Scientist: The target is an HTH iclR-type domain-containing protein from Enterocloster clostridioformis: MERESQYTISSVKTALKVLKLFDSAHKSMTLTENTERADMRKGTMVRVLTTQEEEGFVRYDEISKRYSLGMSIYVLSSNAFQFISVVEAAGLTPAILYLGIWTVFWSSRRRLRRSDCQGH

The starting nanobody, numbered sequentially along its chain, is: EVQLVESGGGLVQAGDSLRLSCTASGRTFYRYPHAWFRQAPGKEREFVSVIQVRVDFTDYADSVRGRFSISADSAKNTVYLQMNSLKPEDTAVYYCAVETPPSDGPPFEEGTFDHWGQGTQVTVSS

Computed backbone of the complex, before any changes:
């Protein structure tokens, strides 16, 4: 059954939609709260959340019966933030960084990454 | 290996109550969905109710919602179907089923359940 675009995998889109429900106002949610916010069948929600739990993107507290974001989110976010933070720390003013300090800031590893970034 | 044994069927009158039991052998009772289906003579098997204990999930077919109640006793590996206000239309063979491997298809359809009991007959006379 086609659900949307011929290039969209609807189960992947659904899983991403559910993951995005977790925000600063909804850090943990029950199955019912997730189902209501996503406007989908509860059985589909159970399967999506179970898959996300198996992959570590959500965690389930069996005492409170609540889902929240899992450790895989922190790992991926930390990797992305670490890259962004290195660029931002090294080049708070990118123009000044490019003009004055290549001998200081481009250690072999940082210089290689800077030349990739300069392809902007 | 999962084996399912239903019990509790019988002959009752319209308006009566009946409680079905499904005992599962195996170590996967808590995690996987357990469902009741029923098949009346000459009809296709239809969904009745489902429970998944770990995630506190239950659901019902519209035809039985409000009259039937599904529950589980994890210590006994047993699923119950409490059937109240029975009607002659509820006459069928009732089957217990479990879905153990994950499926890409729609959840809780007959085709996603991989282990089935032998069935127990429920007959509701008017």
């Amino acid at each position: 059954m086609e659900r949307e675009s011929q290039y969209t995998i609807s189960s992947v889109k659904t899983a991403l939609k559910v993951l995005k429900l977790f925000d600063s106002a909804h850090k943990s949610m029950t199955l019912t709260e997730n189902t209501e916010r996503a406007d989908m069948r509860k059985g589909t929600m159970v399967r999506v959340l179970t898959t996300q739990e198996e992959e570590g993107f959500v965690r389930y507290d069996e005492i409170s019966k609540r889902y929240s974001l899992g450790m895989s989110i922190y790992v991926l976010s930390s990797n992305a933030f670490q890259f962004i933070s290195v660029v931002e720390a090294a080049g708070l003013t990118p123009a000044i960084l490019y003009l004055g300090i290549w001998t200081v800031f481009w250690s072999s590893r940082r210089r290689l990454r800077r030349s990739d970034c300069q392809g902007h | 290996e999962v084996q399912l044994v239903e019990s509790g069927g019988g002959l009752v009158q319209a308006g009566d109550s009946l409680r079905l039991s499904c005992t599962a052998s195996g170590r996967t009772f808590y995690r996987y969905p357990h469902a009741w289906f029923r098949q009346a003579p000459g009809k296709e098997r239809e969904f009745v109710s489902v429970i998944q204990v770990r995630v506190d999930f239950t659901d019902y077919a519209d035809s039985v919602r409000g009259r039937f109640s599904i529950s589980a006793d994890s210590a006994k590996n047993t699923v119950y179907l409490q059937m109240n206000s029975l009607k002659p239309e509820d006459t069928a063979v009732y089957y217990c089923a479990v879905e153990t491997p994950p499926s890409d298809g729609p959840p809780f359809e007959e085709g996603t359940f991989d282990h089935w009991g032998q069935g127990t007959q429920v007959t509701v006379s008017s």

Colleague: The structures are computed, and every statement about binding rests on a prediction of the interface rather than a measurement.

Scientist: Is the binder predicted to bind better with Tyr30Lys + Val55Tyr?

Colleague: No, far worse. In the starting design, CDR1's Tyr30 hydrogen-bonds to and rests against target Glu62, while CDR2's Val55 packs against target Val46 and Tyr60. The variant has no reliable pose. Tyrosine may be too bulky at 55, but this trial cannot separate the two mutations.

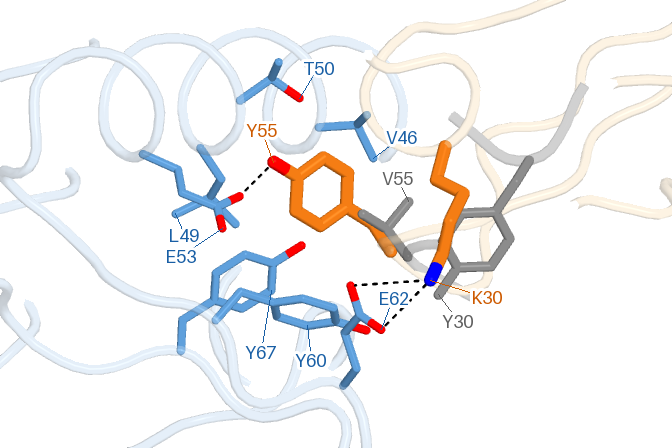
Tyr30Lys + Val55Tyr near target Val46, Tyr60 and Glu62, with old side chains gray, new ones orange and target residues blue. In every panel, a dashed line is a polar contact in that particular model; a bond that most other predictions lack is treated as absent in the text.

Scientist: Evaluate Phe57Val + Gly105Met: better binder, worse or equivalent?

Colleague: A far worse binder, by prediction. CDR2's Phe57 covers target Leu31, Lys42, Gly43 and Val46, and the backbone of CDR3's Gly105 hydrogen-bonds to target Arg47. Valine would cover less surface and methionine could crowd the loop, but without a convincing pose neither can be singled out.

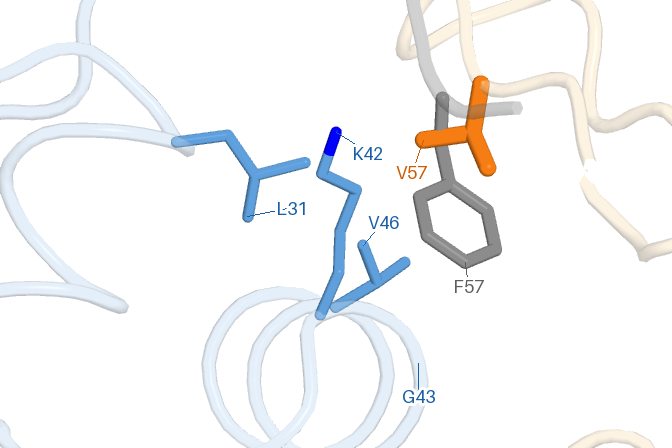
Phe57Val beside target Leu31, Lys42, Gly43 and Val46.

Scientist: Does Phe57Glu + Ser103Trp hurt binding?

Colleague: Yes, it is predicted to hurt. Glutamate puts a charge where the ring makes largely nonpolar contacts, and tryptophan adds bulk in CDR3, where Ser103's backbone bonds to target Arg47. Either could be responsible, and the variant's placement is uncertain. The starting sequence remains the working design.

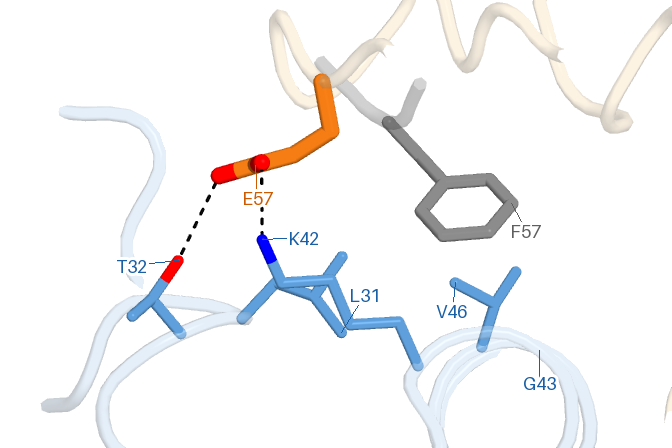
Phe57Glu near target Leu31, Lys42 and Val46.

Scientist: What does Pro106Leu + Pro107Glu do to affinity?

Colleague: It raises predicted affinity. In CDR3, Pro106 only grazes target Arg47, and Pro107 lies against target Gly43. Leu106 now packs against the target's Ser11 and Thr44, while Glu107 forms a salt bridge with Arg41, a hydrogen bond to Thr44 and a backbone bond to Arg47. Binder Phe108 and Thr112 also gain contact with Arg47, although Ser103 loses its bond there and Val55 loses contact with target Val46. An acid plausibly suits this basic patch, but the credit belongs to the pair, and both enter the working design.

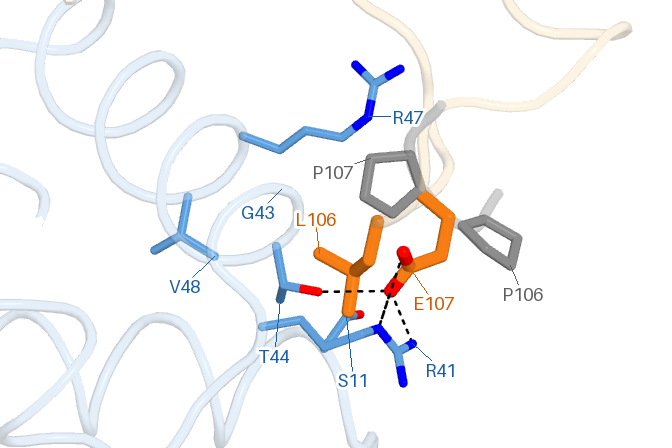
Pro106Leu + Pro107Glu with target Ser11, Arg41, Thr44 and Arg47.

Scientist: Would you expect Pro102Arg to destabilise the complex?

Colleague: Yes, it is likely to be greatly destabilised. CDR3's Pro102 just brushes target Glu54, and arginine finds no lasting partner despite that nearby acid. The contacts don't explain so large a loss; perhaps proline's rigidity shapes the loop.

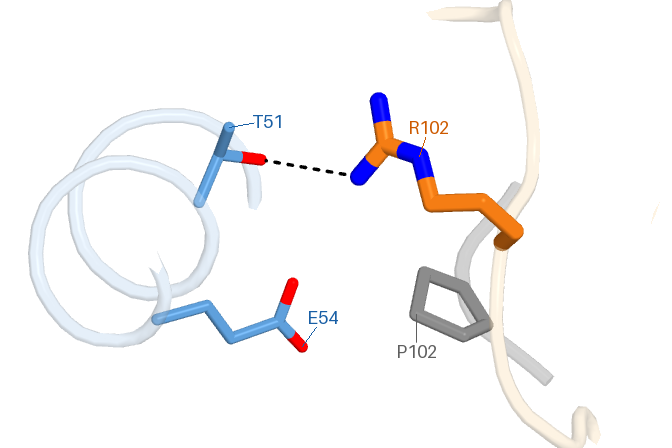
Pro102Arg near target Thr51 and Glu54.

Scientist: Does the binder hold the target better with Tyr30Arg?

Colleague: No, predicted binding is about the same. Tyrosine's hydrogen bond and packing with target Glu62 give way to a salt bridge with the same residue. That looks like an even trade, and the working design keeps Tyr30.

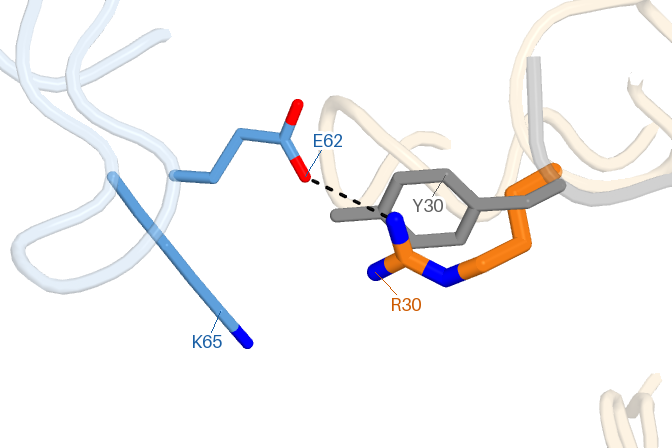
Tyr30Arg beside target Glu62 and Lys65.

Scientist: How does Val55Thr + Ser103Asn compare: better, worse or equivalent?

Colleague: Worse, according to the prediction. Position 55 exchanges packing against target Tyr60 for packing against Val46, while Asn103 hydrogen-bonds to target Arg47, which serine now scarcely reaches. Threonine's hydroxyl may suit the nonpolar surface poorly, though either mutation could carry the cost.

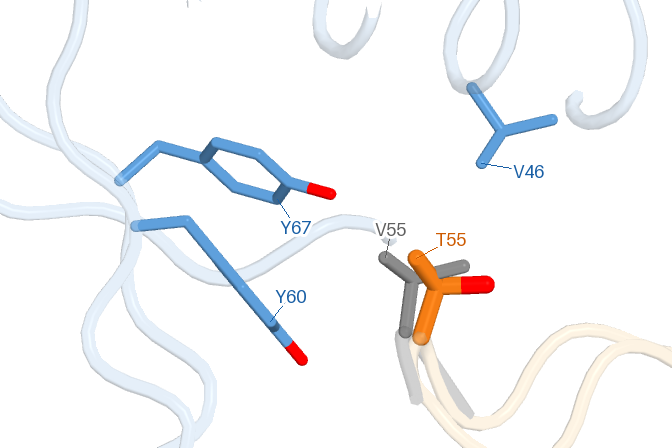
Val55Thr among target Val46, Tyr60 and Tyr67.

Scientist: Does Pro101Arg + Gly105Ser harm binding?

Colleague: No, it is predicted to help. Position 101 in CDR3 has no sustained target contact before or after. Gly105 has only a marginal contact with target Arg47 in the working design, whereas Ser105 bonds to it through the backbone, and binder Leu106 gains a backbone bond to target Thr44. This suggests a better-seated loop, which either mutation might produce. Both are carried forward.

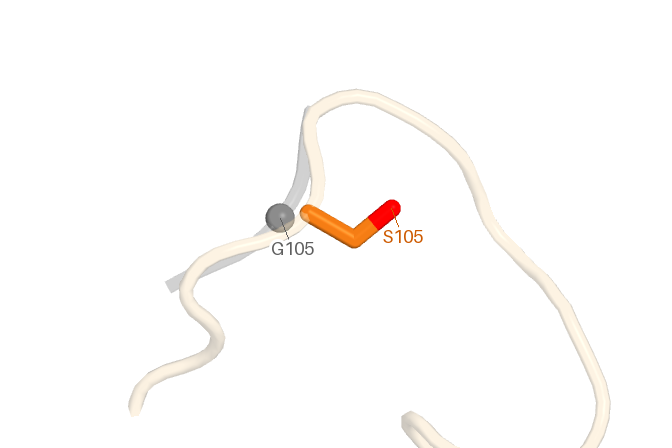
Gly105Ser, with no target residue close enough to be drawn.

Scientist: What happens to affinity with Phe57Arg + Ser105Thr?

Colleague: Predicted affinity falls sharply. No dependable pose emerges to compare with Phe57's packing or Ser105's bond to target Arg47. Arginine would bring positive charge next to target Lys42, and threonine adds a branch beside the loop's backbone. This trial alone cannot divide the blame.

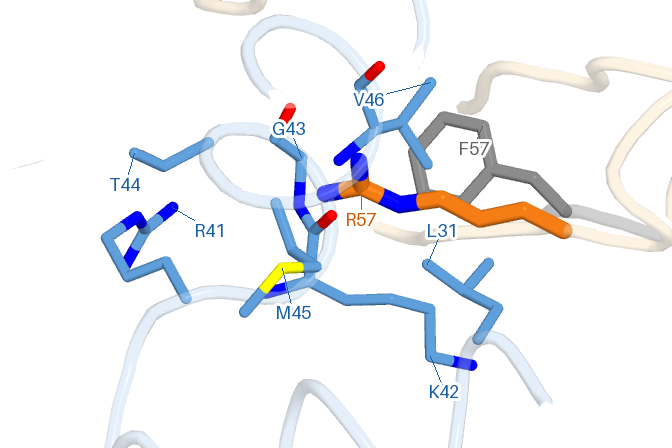
Phe57Arg laid onto the earlier design's pose, near target Leu31, Lys42 and Val46.

Scientist: Should Glu99Asp destabilise the complex?

Colleague: Yes, the prediction is for a much less stable complex. CDR3's Glu99 forms a salt bridge with target Arg47, and aspartate keeps it. However, the backbone bonds from binder Leu106 to target Thr44 and from binder Glu107 to Arg47 disappear. The shorter acid may hold its partner only by pulling the surrounding interface out of alignment.

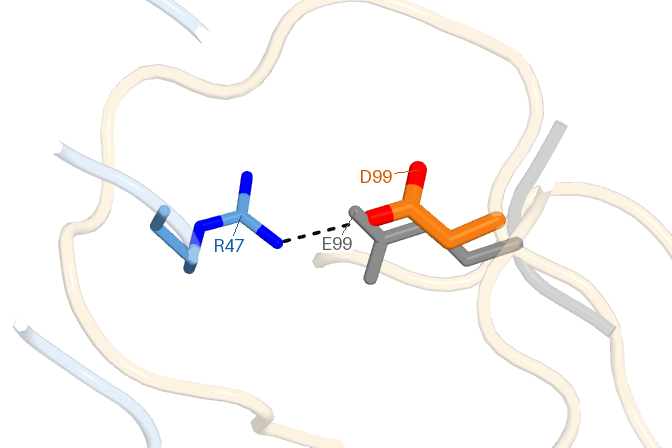
Glu99Asp beside target Arg47.

Scientist: Is binding any better with Gln52Val?

Colleague: Yes, it is predicted to be better. CDR2's Gln52 is only in glancing contact with target Val46, and valine makes no consistent target contact, so the contacts don't account for the gain. Valine might support the loop's shape. It joins the working design.

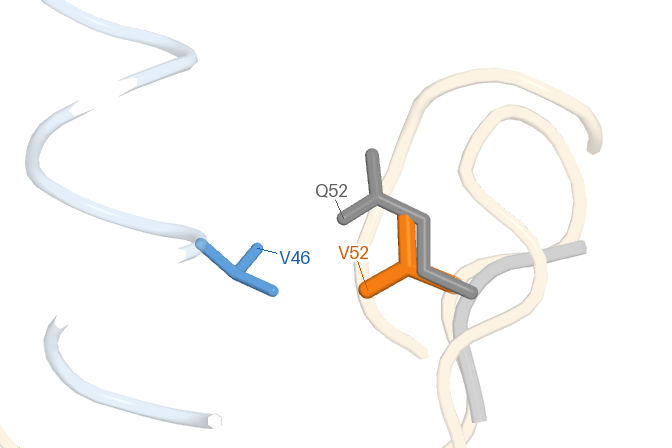
Gln52Val near target Val46.

Scientist: What is the verdict on Phe57Tyr + Glu107Asp: better, worse or equivalent?

Colleague: Equivalent, as modelled. Tyr57 covers the same target residues as phenylalanine: Leu31, Lys42, Gly43 and Val46. Asp107 retains the salt bridge to target Arg41 and the backbone bond to Arg47, but drops the hydrogen bond to Thr44. Keeping a ring and an acid seems sufficient. The working design is unchanged.

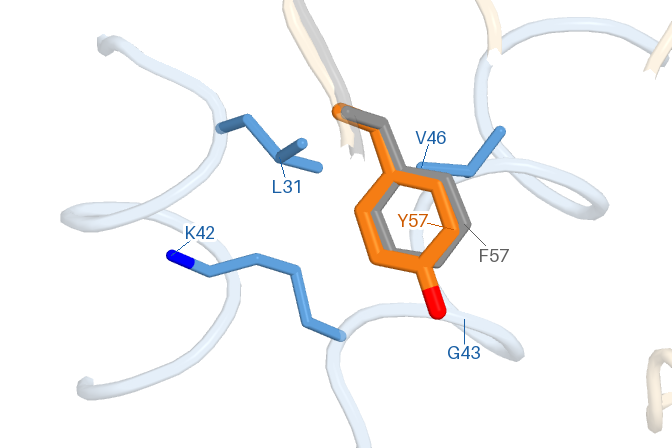
Phe57Tyr against target Leu31, Lys42, Gly43 and Val46.

Scientist: Does binding suffer with Arg54Leu + Leu106Tyr?

Colleague: Yes, predicted binding suffers badly. CDR2's Arg54 forms salt bridges with target Glu53 and Glu62, packs against Tyr60 and Glu62, and makes a backbone bond to Tyr60. Leucine cannot pair with those acids, and tyrosine may not fit Leu106's place against target Ser11 and Thr44. The variant lacks a trustworthy pose, so both remain suspects.

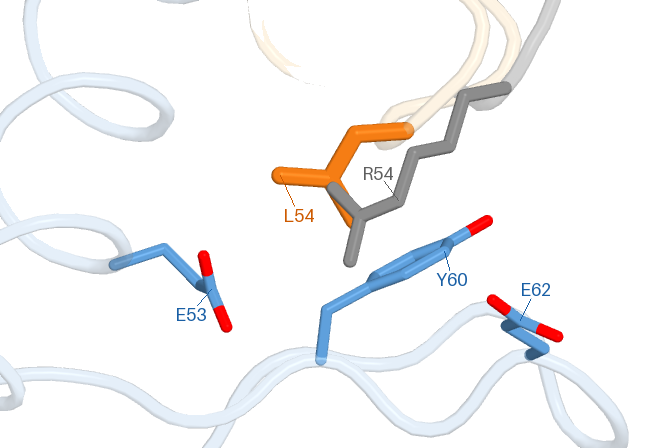
Arg54Leu near target Glu53, Tyr60 and Glu62.

Scientist: What effect does Glu99Lys have on affinity?

Colleague: It greatly reduces predicted affinity, and no clear pose remains. Lysine replaces the acid paired with target Arg47 with a positive charge that probably repels it. Together with the aspartate result, this suggests that position 99 needs both negative charge and glutamate's reach.

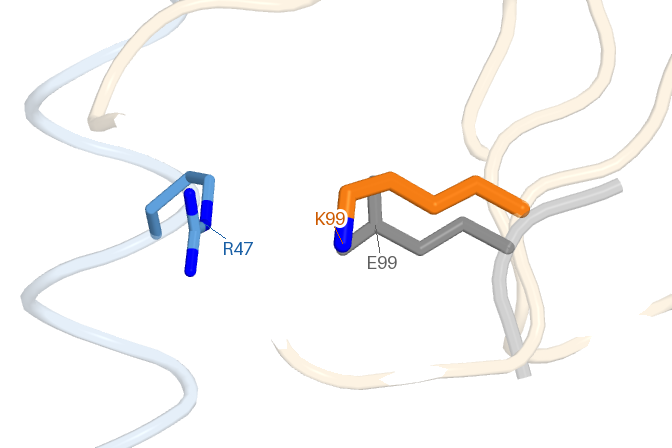
Glu99Lys beside target Arg47.

Scientist: Would you expect Ser105Thr alone to destabilise the complex?

Colleague: No, stability likely stays about the same. Threonine keeps only a faint contact with target Arg47 in place of serine's backbone bond, and binder Leu106 loses its bond to target Thr44, so those bonds seem dispensable. This points to Phe57Arg as the main problem in the earlier pairing, although that design lacked Val52. Ser105 stays.

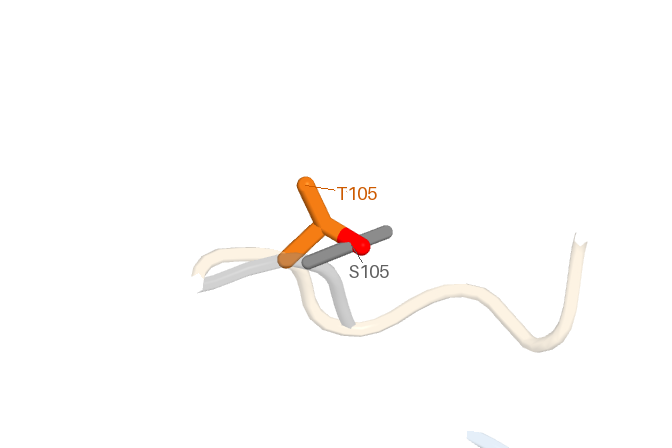
Ser105Thr, with no target residue near enough to show.

Scientist: Does the binder do better with Arg54Pro + Val55Ile?

Colleague: No, far worse in the prediction. Pro54 merely rests against target Glu62, giving up arginine's salt bridges and its contacts with Tyr60. Ile55 packs against target Val46 and Tyr60, as valine does in the working design. Binder Asp56 gains a salt bridge to target Lys65, but binder Tyr30 loses its packing and Leu106 its backbone bond. Losing arginine is the likelier cause, though it is not tested alone.

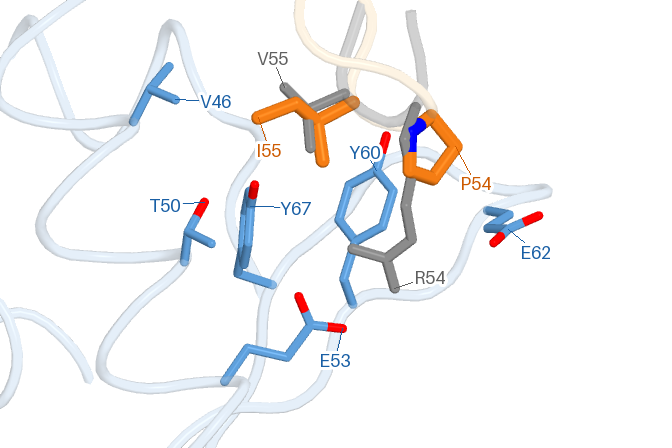
Arg54Pro + Val55Ile near target Val46, Glu53, Tyr60 and Glu62.

Scientist: Evaluate Phe57Ser + Glu107Lys: better, worse or equivalent?

Colleague: A much worse binder, as computed. Of the target patch under the ring, Ser57 reaches only Lys42. Lys107 keeps the backbone bond to target Arg47 but loses the links to Arg41 and Thr44, and puts positive charge near those arginines. Both mutations plausibly contribute.

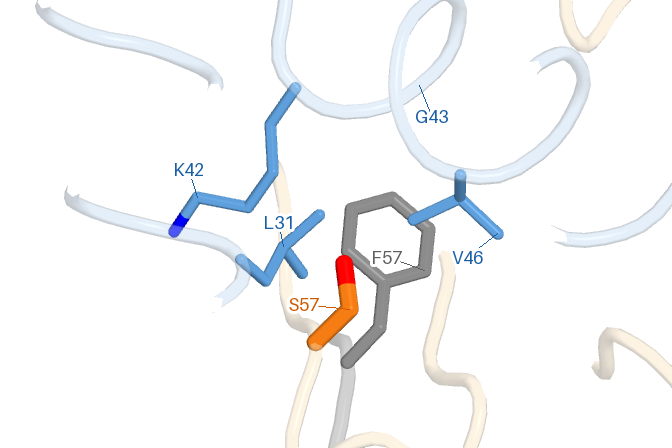
Phe57Ser near target Leu31, Lys42, Gly43 and Val46.

Scientist: Does Val55Trp hurt binding?

Colleague: Yes, the predicted loss is large. Tryptophan keeps valine's contacts with target Val46 and Tyr60, adds packing against Thr50, Glu53 and Tyr67, and hydrogen-bonds to Thr50. Yet binder Leu106 and Glu107 both lose their bonds to target Thr44. The large ring may shift the whole binder, so more local contact need not mean a better fit.

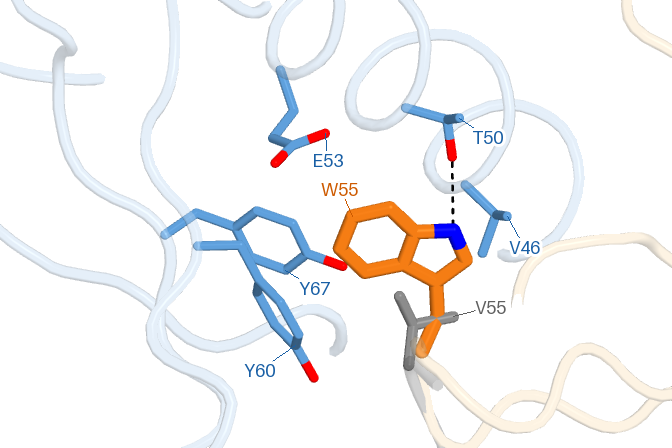
Val55Trp among target Val46, Thr50, Glu53, Tyr60 and Tyr67.

Scientist: Which design comes out best overall?

Colleague: The one carrying Gln52Val + Pro101Arg + Gly105Ser + Pro106Leu + Pro107Glu. It is predicted to bind far better than the start, with a confidently modelled interface: EVQLVESGGGLVQAGDSLRLSCTASGRTFYRYPHAWFRQAPGKEREFVSVIVVRVDFTDYADSVRGRFSISADSAKNTVYLQMNSLKPEDTAVYYCAVETRPSDSLEFEEGTFDHWGQGTQVTVSS

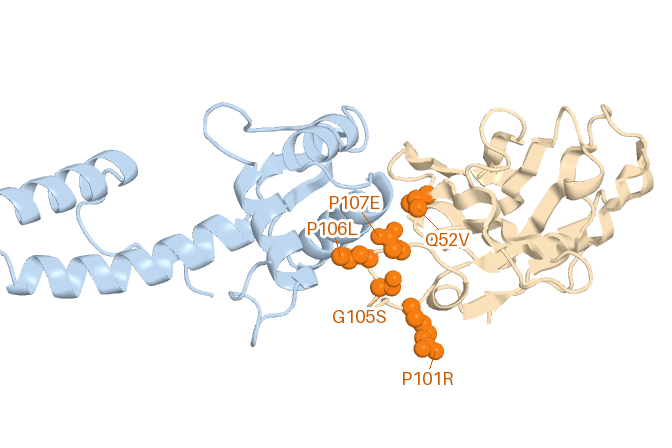
The final complex, with the target pale blue, the binder pale orange and side chains that differ from the start as orange spheres.

Scientist: So what does this target want from a binder?

Colleague: The predictions favor complementing two oppositely charged patches, with nonpolar packing between them. Facing the target's Arg47 and Arg41, they favor glutamate at binder position 99 and an acid at 107, with Leu106 against Ser11 and Thr44. Binder Phe108 and Thr112 also contact Arg47. Facing target Glu53 and Glu62, they favor Arg54, with tyrosine or arginine at 30. Between the patches, they favor an aromatic ring at 57 and compact valine at 55. Val52 and Pro102 are preferred despite little direct contact, while 105 accepts serine or threonine.

The predictions argue against shortening or reversing the acid at 99, a large ring at 55, and arginine at 102. On the weaker evidence of paired mutations, they also discourage replacing Arg54, removing the ring at 57, and placing positive charge at 107.